Researcher: A protein surface that mixes charged side chains, greasy patches and a stretch of β-strand asks a binder to cover nonpolar atoms without stranding polar ones. How does a nanobody manage that on this thioredoxin family protein from Campylobacterota?

The target sequence: MEVNLLKKIIKEKEAIIVYFSGENCSVCKVLQPKIKETIKNNFEKINFLEIKTEDYPLTCGEYSIFSIPTILVFLDGKEFARYGRNISIAQFIQNTSRPYNLLFG

The starting nanobody: EVQLQESGGGLVQAGGSLRLSCAASGSTSGISYWGWYRQAPGKQREVVAVISNGGSTIYVDSVKGRFTISRDNAKNTVYLQMNSLKPEDTAVYYCNVLTDTRFFKIEWGKGTLVTVSS

Co-folded model of the target and the binder:
């Protein structure tokens, strides 16, 4: 994902998770479906985009991605939160619910 | 799922032109962006050009004025017209697509080699 295209998508979608992962990242493979299922069940208007860091190194630099997985949450075109491999799904839901409802509700 | 096939690469002298094609098949109705990327030996893959369904484009500065990305919607095909080619343009050129659904998908072609001799 080219940097300027990603910025455009983040702005256009109002709510999106950008999930930075890697081809040989076992934690990324386990966590990704959990994040997808969480937003399916709790946040129907949040979009999801996975970026493999091997494919887009300049984009990783632009967003200061120093480890994988990294979960960036954008609401209203702005980075609301970022989580690493130790994300608590319960805390993610709790933190995201009020801003989400204010944006769409 | 979308399958992509690039064509039109080859050997050309500096100052020459080539036209690359990327034909998409499969579940193509959700494609919102088409892109051309390139990777020279020993370098990272870089964007060349991107085009949206609405026709808006993005080019890397080094190809502006020389390369043109375009689409033929009836053929599910994107093109890259490459003019005034330089040896620095030598790379494997990859097509990709972005499918705009709630769960975005990126699909890559296998690539086509462009060699520009001086």
């Amino acid at each position: 994902m080219e940097v300027n295209l990603l910025k455009k998508i983040i702005k256009e979608k109002e709510a999106i998770i950008v999930y930075f992962s890697g081809e040989n990242c076992s934690v990324c493979k386990v966590l990704q479906p959990k994040i997808k299922e969480t937003i399916k069940n709790n946040f129907e208007k949040i979009n999801f985009l996975e970026i493999k860091t091997e494919d887009y190194p300049l984009t990783c630099g632009e967003y200061s991605i120093f480890s994988i997985p990294t979960i960036l949450v954008f609401l209203d075109g702005k980075e609301f939160a970022r989580y690493g491999r130790n994300i608590s799904i319960a805390q993610f839901i709790q933190n995201t619910s009020r801003p989400y409802n204010l944006l769409f509700g | 799922e979308v399958q992509l096939q690039e064509s039109g690469g080859g050997l050309v002298q500096a100052g020459g032109s080539l036209r690359l094609s990327c034909a998409a098949s499969g579940s193509t109705s959700g494609i919102s962006y088409w892109g051309w990327y390139r990777q020279a030996p020993g370098k990272q893959r870089e964007v060349v050009a991107v085009i949206s369904n609405g026709g808006s484009t993005i080019y890397v500065d080094s190809v502006k004025g020389r390369f043109t990305i375009s689409r033929d919607n009836a053929k599910n095909t994107v093109y890259l017209q490459m003019n005034s080619l330089k040896p620095e343009d030598t790379a494997v050129y990859y097509c990709n697509v972005l499918t705009d659904t709630r769960f975005f998908k990126i699909e890559w072609g296998k690539g086509t080699l462009v060699t520009v001799s001086s």

Modeller: All structures and binding outcomes here are computed, not measured. Numbering is sequential along each chain, not by an antibody scheme. The binder's CDR3 loop pairs with the target's backbone at Phe48, while its framework meets the target's Glu2, Tyr56 and Pro57. Mutations are always in the binder, and each mutant is built on and compared with the running best.

Researcher: What about isoleucine 58 to glutamate? This CDR2 residue grazes the target's Glu2.

Modeller: Predicted binding is stronger, so this becomes the running best. Glu58 only brushes the target's Asn4, which explains little; a polar residue may suit this edge.

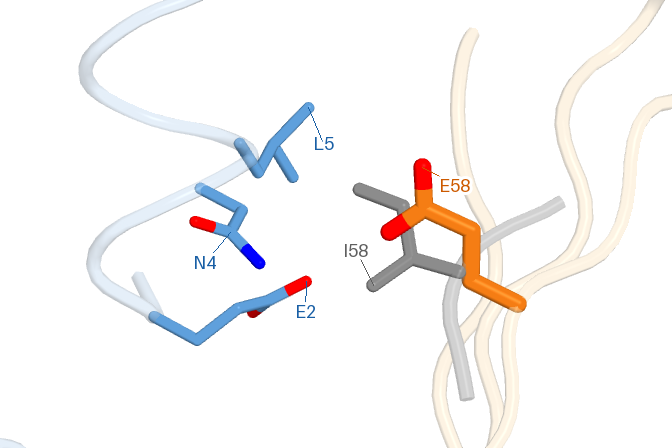
Isoleucine 58 to glutamate near target Glu2, Asn4 and Leu5, with the old side chain gray, the new orange and the target blue. The close-ups each come from a single predicted structure, whose polar contacts are dashed; only those that persist from model to model count as bonds in the text.

Researcher: And arginine 102 to leucine? In CDR3, Arg102 hydrogen-bonds to the backbone of target Ile39, Phe43, Glu44 and Ile46.

Modeller: That is a large predicted loss. Leu102 keeps the backbone pairing with target Phe48 and touches Asn47, but its side chain cannot donate hydrogen bonds, which probably explains the cost.

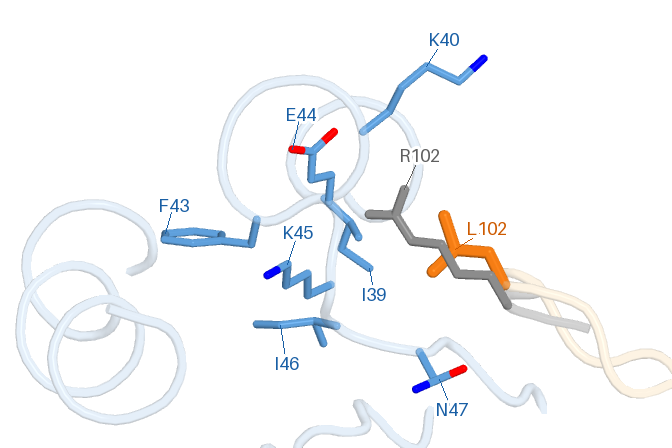
Arginine 102 to leucine beside target Ile39 and Phe43 through Asn47.

Researcher: Isoleucine 106 to leucine? This CDR3 side chain rests against target Met1, Leu49 and Tyr56.

Modeller: It comes out behind in the prediction. Leu106 retains only Tyr56. The two residues are the same size, so branching next to the backbone seems to matter.

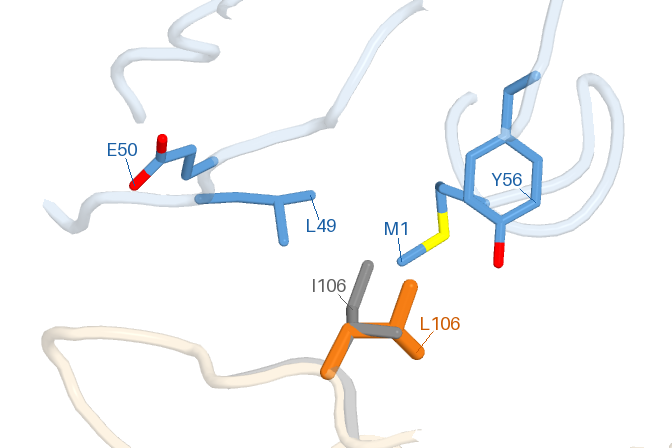
Isoleucine 106 to leucine among target Met1, Leu49 and Tyr56.

Researcher: What if arginine 102 goes to asparagine, a polar replacement facing that same target backbone?

Modeller: Predicted binding is much weaker. Only the main-chain pairing with target Phe48 survives there. Asparagine can donate hydrogen bonds but is presumably too short to reach the carbonyls.

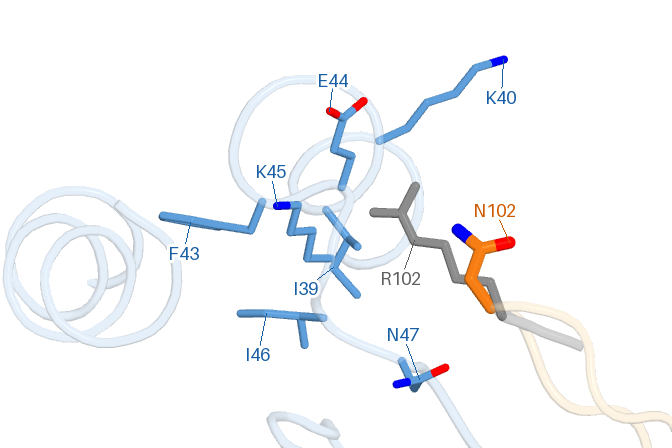
Arginine 102 to asparagine near target Ile39, Phe43, Glu44 and Ile46.

Researcher: Asparagine 96, at the base of CDR3, hydrogen-bonds to target Tyr56. How does methionine fare there?

Modeller: It is predicted to be damaging. Met96 finds no lasting contact, and the binder's Ile106 loses target Leu49. The hydrogen bond may help seat the loop.

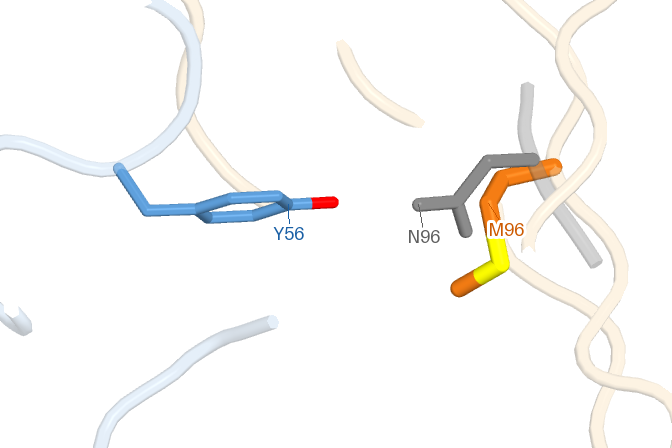
Asparagine 96 to methionine beside target Tyr56.

Researcher: Phenylalanine 103 to arginine? That CDR3 ring lies against target Lys36, Ile39, Lys40 and Phe48.

Modeller: The predicted loss is large, and no reliable binding arrangement emerges. Arginine probably puts positive charge between lysines, where the ring covered their hydrocarbon stems.

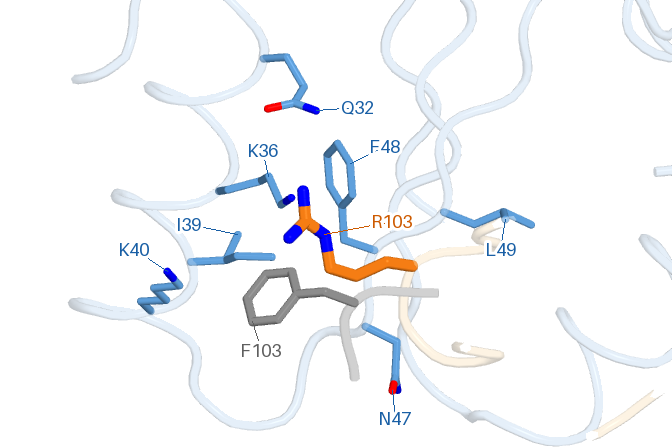
Phenylalanine 103 to arginine, overlaid on the earlier pose, near target Lys36, Ile39, Lys40 and Phe48.

Researcher: Its neighbour Phe104 touches target Ile9, Lys13, Ile16, Asn47 and Leu49. What about phenylalanine 104 to tryptophan?

Modeller: Predicted binding is weaker. Trp104 adds a hydrogen bond to target Asn47 but loses Ile16, and the binder's Tyr33 loses its bond to target Lys8. The larger ring may not settle as deeply.

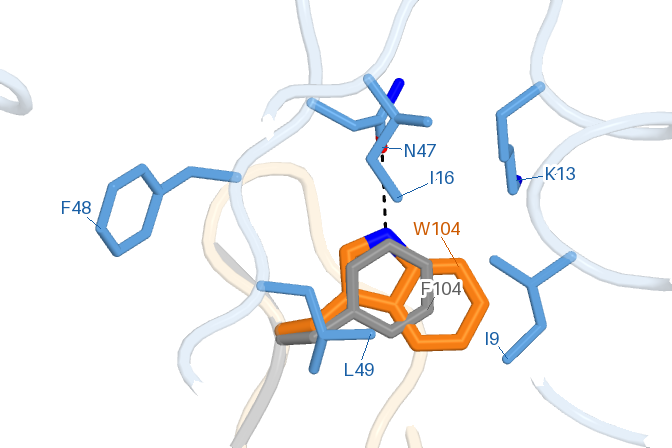
Phenylalanine 104 to tryptophan among target Ile9, Lys13, Ile16 and Leu49.

Researcher: Threonine 101 to glycine? This CDR3 residue only skims target Asn47.

Modeller: A predicted gain, and the mutant becomes the running best. Gly101 is just as marginal a contact, and the binder's Phe104 loses Asn47, so contacts do not explain it. Glycine may let the loop turn with less strain.

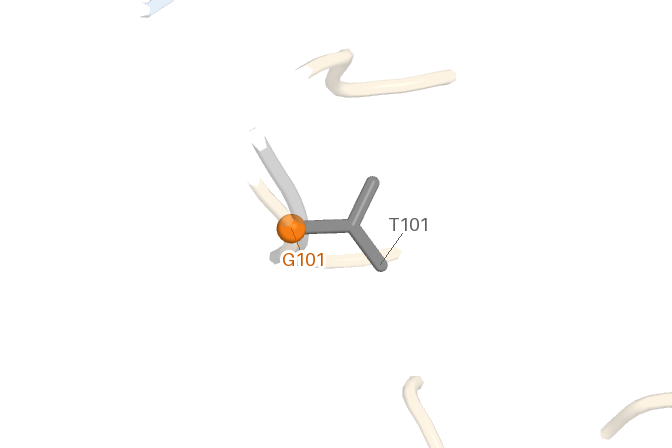
Threonine 101 to glycine, with no target residue close enough to draw.

Researcher: Phenylalanine 104 to leucine, where the ring now meets target Ile9, Lys13, Ile16 and Leu49?

Modeller: It is predicted to be tolerated, with no clear change, and is not carried forward. Leu104 keeps Lys13 and Leu49, while the binder's Leu98 picks up target Ile9, perhaps compensating for the smaller side chain.

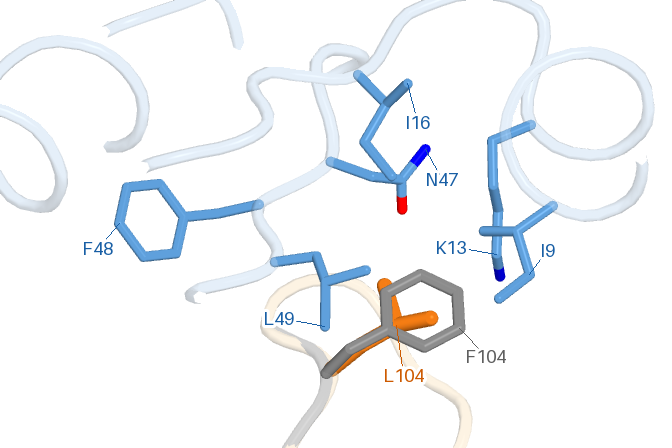
Phenylalanine 104 to leucine near target Ile9, Lys13, Ile16 and Leu49.

Researcher: What about asparagine 96 to valine, arginine 102 to histidine and phenylalanine 104 to leucine together? The originals meet the target's Tyr56, backbone carbonyls and Ile9 patch, respectively.

Modeller: The mutant comes out behind in the prediction. Val96 loses Tyr56, and His102 bonds to the backbone of target Glu44 and Ile46 but not Ile39 or Phe43. Leu104 alone is tolerated, so suspicion falls on the other two, without separating them.

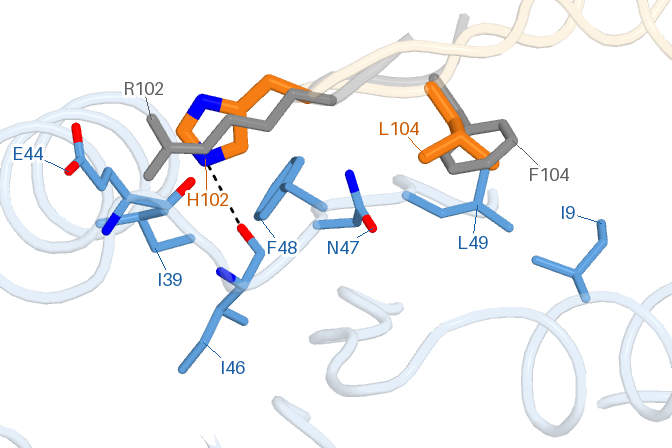
Arginine 102 to histidine and phenylalanine 104 to leucine near target Ile9, Glu44, Ile46 and Leu49.

Researcher: And tyrosine 33 to asparagine, leucine 98 to isoleucine and aspartate 100 to glutamate? Tyr33, in CDR1, touches target Leu5 and hydrogen-bonds to Lys8. In CDR3, Leu98 touches target Met1, and Asp100 has no steady partner.

Modeller: Together they are predicted to be advantageous, giving a new running best. Asn33 keeps Leu5 but not Lys8, Ile98 keeps Met1, and the binder's Arg102 regains target Asn47. Glu100 sits near the like-charged target Glu12. These contacts hardly explain the gain, and no single mutation can be credited.

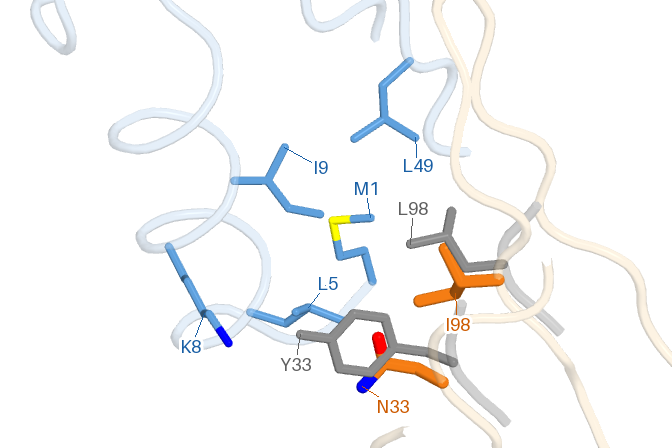
Leucine 98 to isoleucine and tyrosine 33 to asparagine near target Met1, Leu5 and Lys8.

Researcher: Asparagine 96 to alanine, at the hydrogen bond to target Tyr56?

Modeller: Predicted binding is far weaker, and the complex has no dependable structure. Like methionine and valine, alanine lacks the amide, which suggests that this polar link matters.

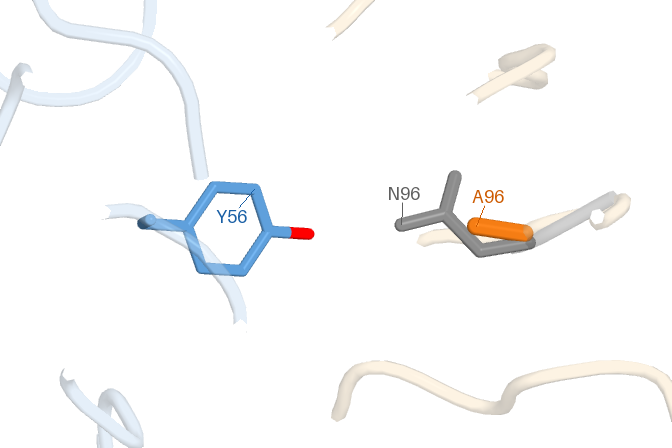
Asparagine 96 to alanine, overlaid on the earlier pose, beside target Tyr56.

Researcher: Tryptophan 34 to methionine, arginine 102 to glutamine and phenylalanine 104 to leucine? Trp34, in CDR1, has no steady target contact; the others meet the target's carbonyls and Ile9 patch.

Modeller: A large predicted loss. Gln102 still bonds to the backbone of target Ile39, Phe43 and Ile46, while Leu104 loses Ile9 and Ile16. Met34 makes no lasting contact, and the binder's Tyr37 loses target Tyr56. Arginine's missing charge or a disturbed CDR1 could contribute, but neither is isolated.

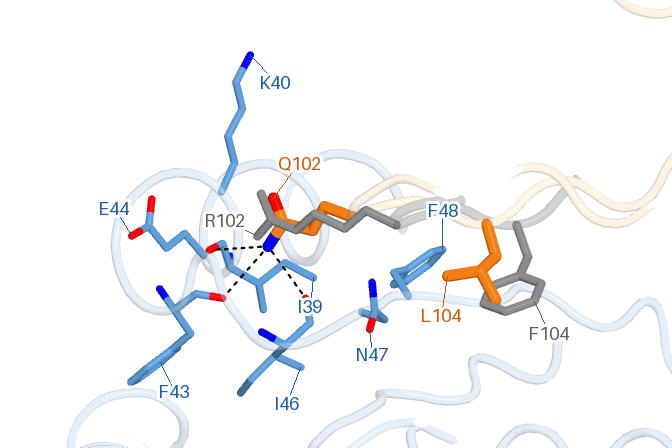
Arginine 102 to glutamine and phenylalanine 104 to leucine near target Ile39, Phe43, Ile46 and Phe48.

Researcher: Glutamate 58 to tyrosine, where the glutamate just brushes target Asn4?

Modeller: It falls far behind in the prediction. Tyr58 only grazes target Glu2 and Asn4, and the binder's Tyr37 loses its hydrogen bond to Glu2. The ring may disturb this edge, though such light contacts leave the size of the loss unexplained.

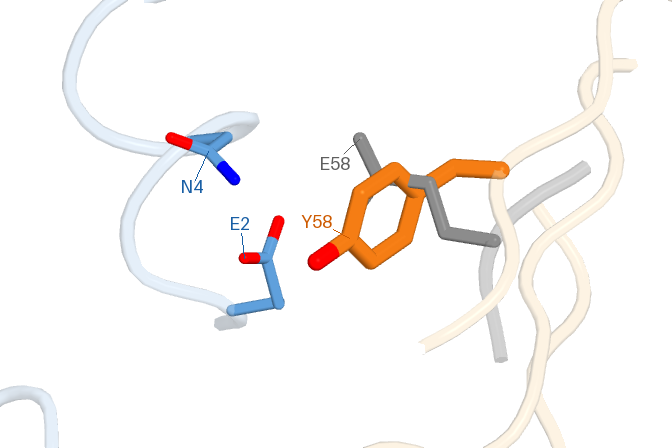
Glutamate 58 to tyrosine near target Glu2 and Asn4.

Researcher: What of glutamate 58 to aspartate, isoleucine 98 to methionine and arginine 102 to leucine? The originals meet the target's Asn4, Met1 and carbonyls, respectively.

Modeller: Predicted binding is much weaker, with no trustworthy placement of the binder. Leu102 alone is costly in the earlier design and could account for this, leaving the other mutations unjudged.

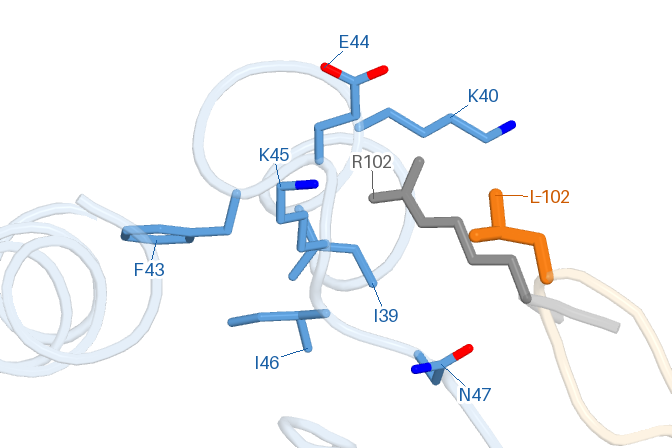
Arginine 102 to leucine, overlaid on the earlier pose, near target Ile39, Phe43 and Ile46.

Researcher: Isoleucine 106 to valine? The isoleucine now lies against target Leu49 and Tyr56.

Modeller: That is predicted to be very damaging. Val106 loses Leu49 and scarcely reaches Tyr56. Taken with the leucine mutant, this suggests that the site needs both isoleucine's branching and its length.

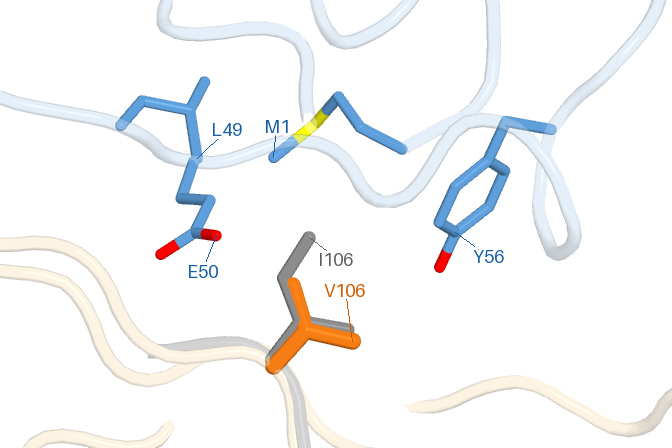
Isoleucine 106 to valine near target Leu49 and Tyr56.

Researcher: Arginine 102 to glycine, at the target's backbone carbonyls?

Modeller: The predicted loss is large, and the binder's position becomes uncertain. Glycine has no side chain to offer those carbonyls, so an anchor is probably gone.

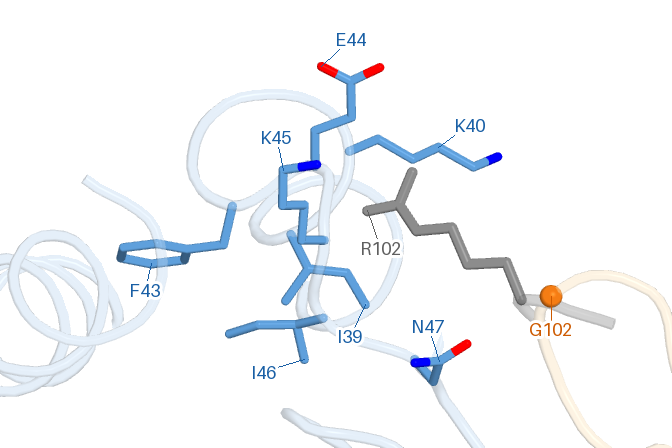
Arginine 102 to glycine, overlaid on the earlier pose, near target Ile39, Phe43 and Ile46.

Researcher: And isoleucine 98 to lysine, arginine 102 to glycine and phenylalanine 103 to tryptophan? The originals touch the target's Met1, carbonyls and Lys36 patch, respectively.

Modeller: This comes out far behind in the prediction, again without a credible complex. Gly102 does that alone, so little can be inferred about Lys98 or Trp103.

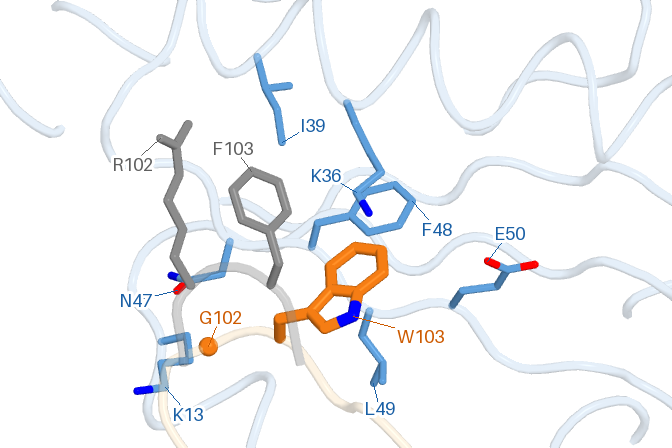
Arginine 102 to glycine and phenylalanine 103 to tryptophan, overlaid on the earlier pose, near target Lys36, Ile39 and Phe48.

Researcher: Glycine 101 to tyrosine, where the glycine only skims target Asn47?

Modeller: Predicted binding is far weaker, and no convincing arrangement is found. With glycine ahead of both threonine and tyrosine, this position probably serves the loop's shape.

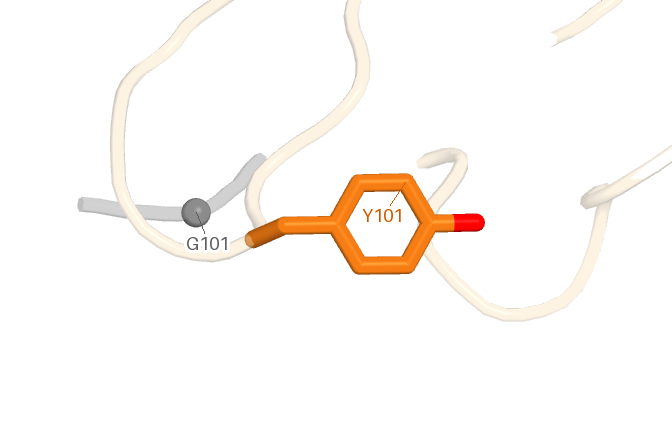
Glycine 101 to tyrosine, with no target residue close enough to draw.

Researcher: Which design is best overall?

Modeller: The one carrying Asn33, Glu58, Ile98, Glu100 and Gly101. Its predicted binding is far stronger than the starting nanobody's, and its interface is modelled with confidence.

Its sequence: EVQLQESGGGLVQAGGSLRLSCAASGSTSGISNWGWYRQAPGKQREVVAVISNGGSTEYVDSVKGRFTISRDNAKNTVYLQMNSLKPEDTAVYYCNVITEGRFFKIEWGKGTLVTVSS

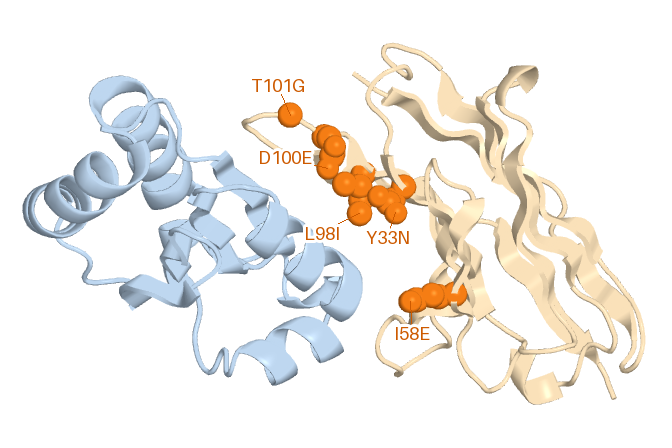
The final complex, with the target pale blue, the binder pale orange and changed side chains as orange spheres.

Researcher: So what does this target want from a binder?

Modeller: The predictions favor a CDR3 that pairs with target Phe48 and places Arg102, a long, charged hydrogen-bond donor, against the target's backbone carbonyls. They favor a nonpolar ring at binder position 103, phenylalanine or leucine at 104, and isoleucine at 106. Target Tyr56 is best met by the amide of the binder's Asn96, with framework Tyr37 and Trp108 alongside, although those two are never varied. At the margins, the binder does best with glycine at 101 and glutamate at 58. The predictions argue against replacing Arg102 or Asn96, adding positive charge at 103, reshaping 106, or putting bulkier rings at 58, 101 or 104.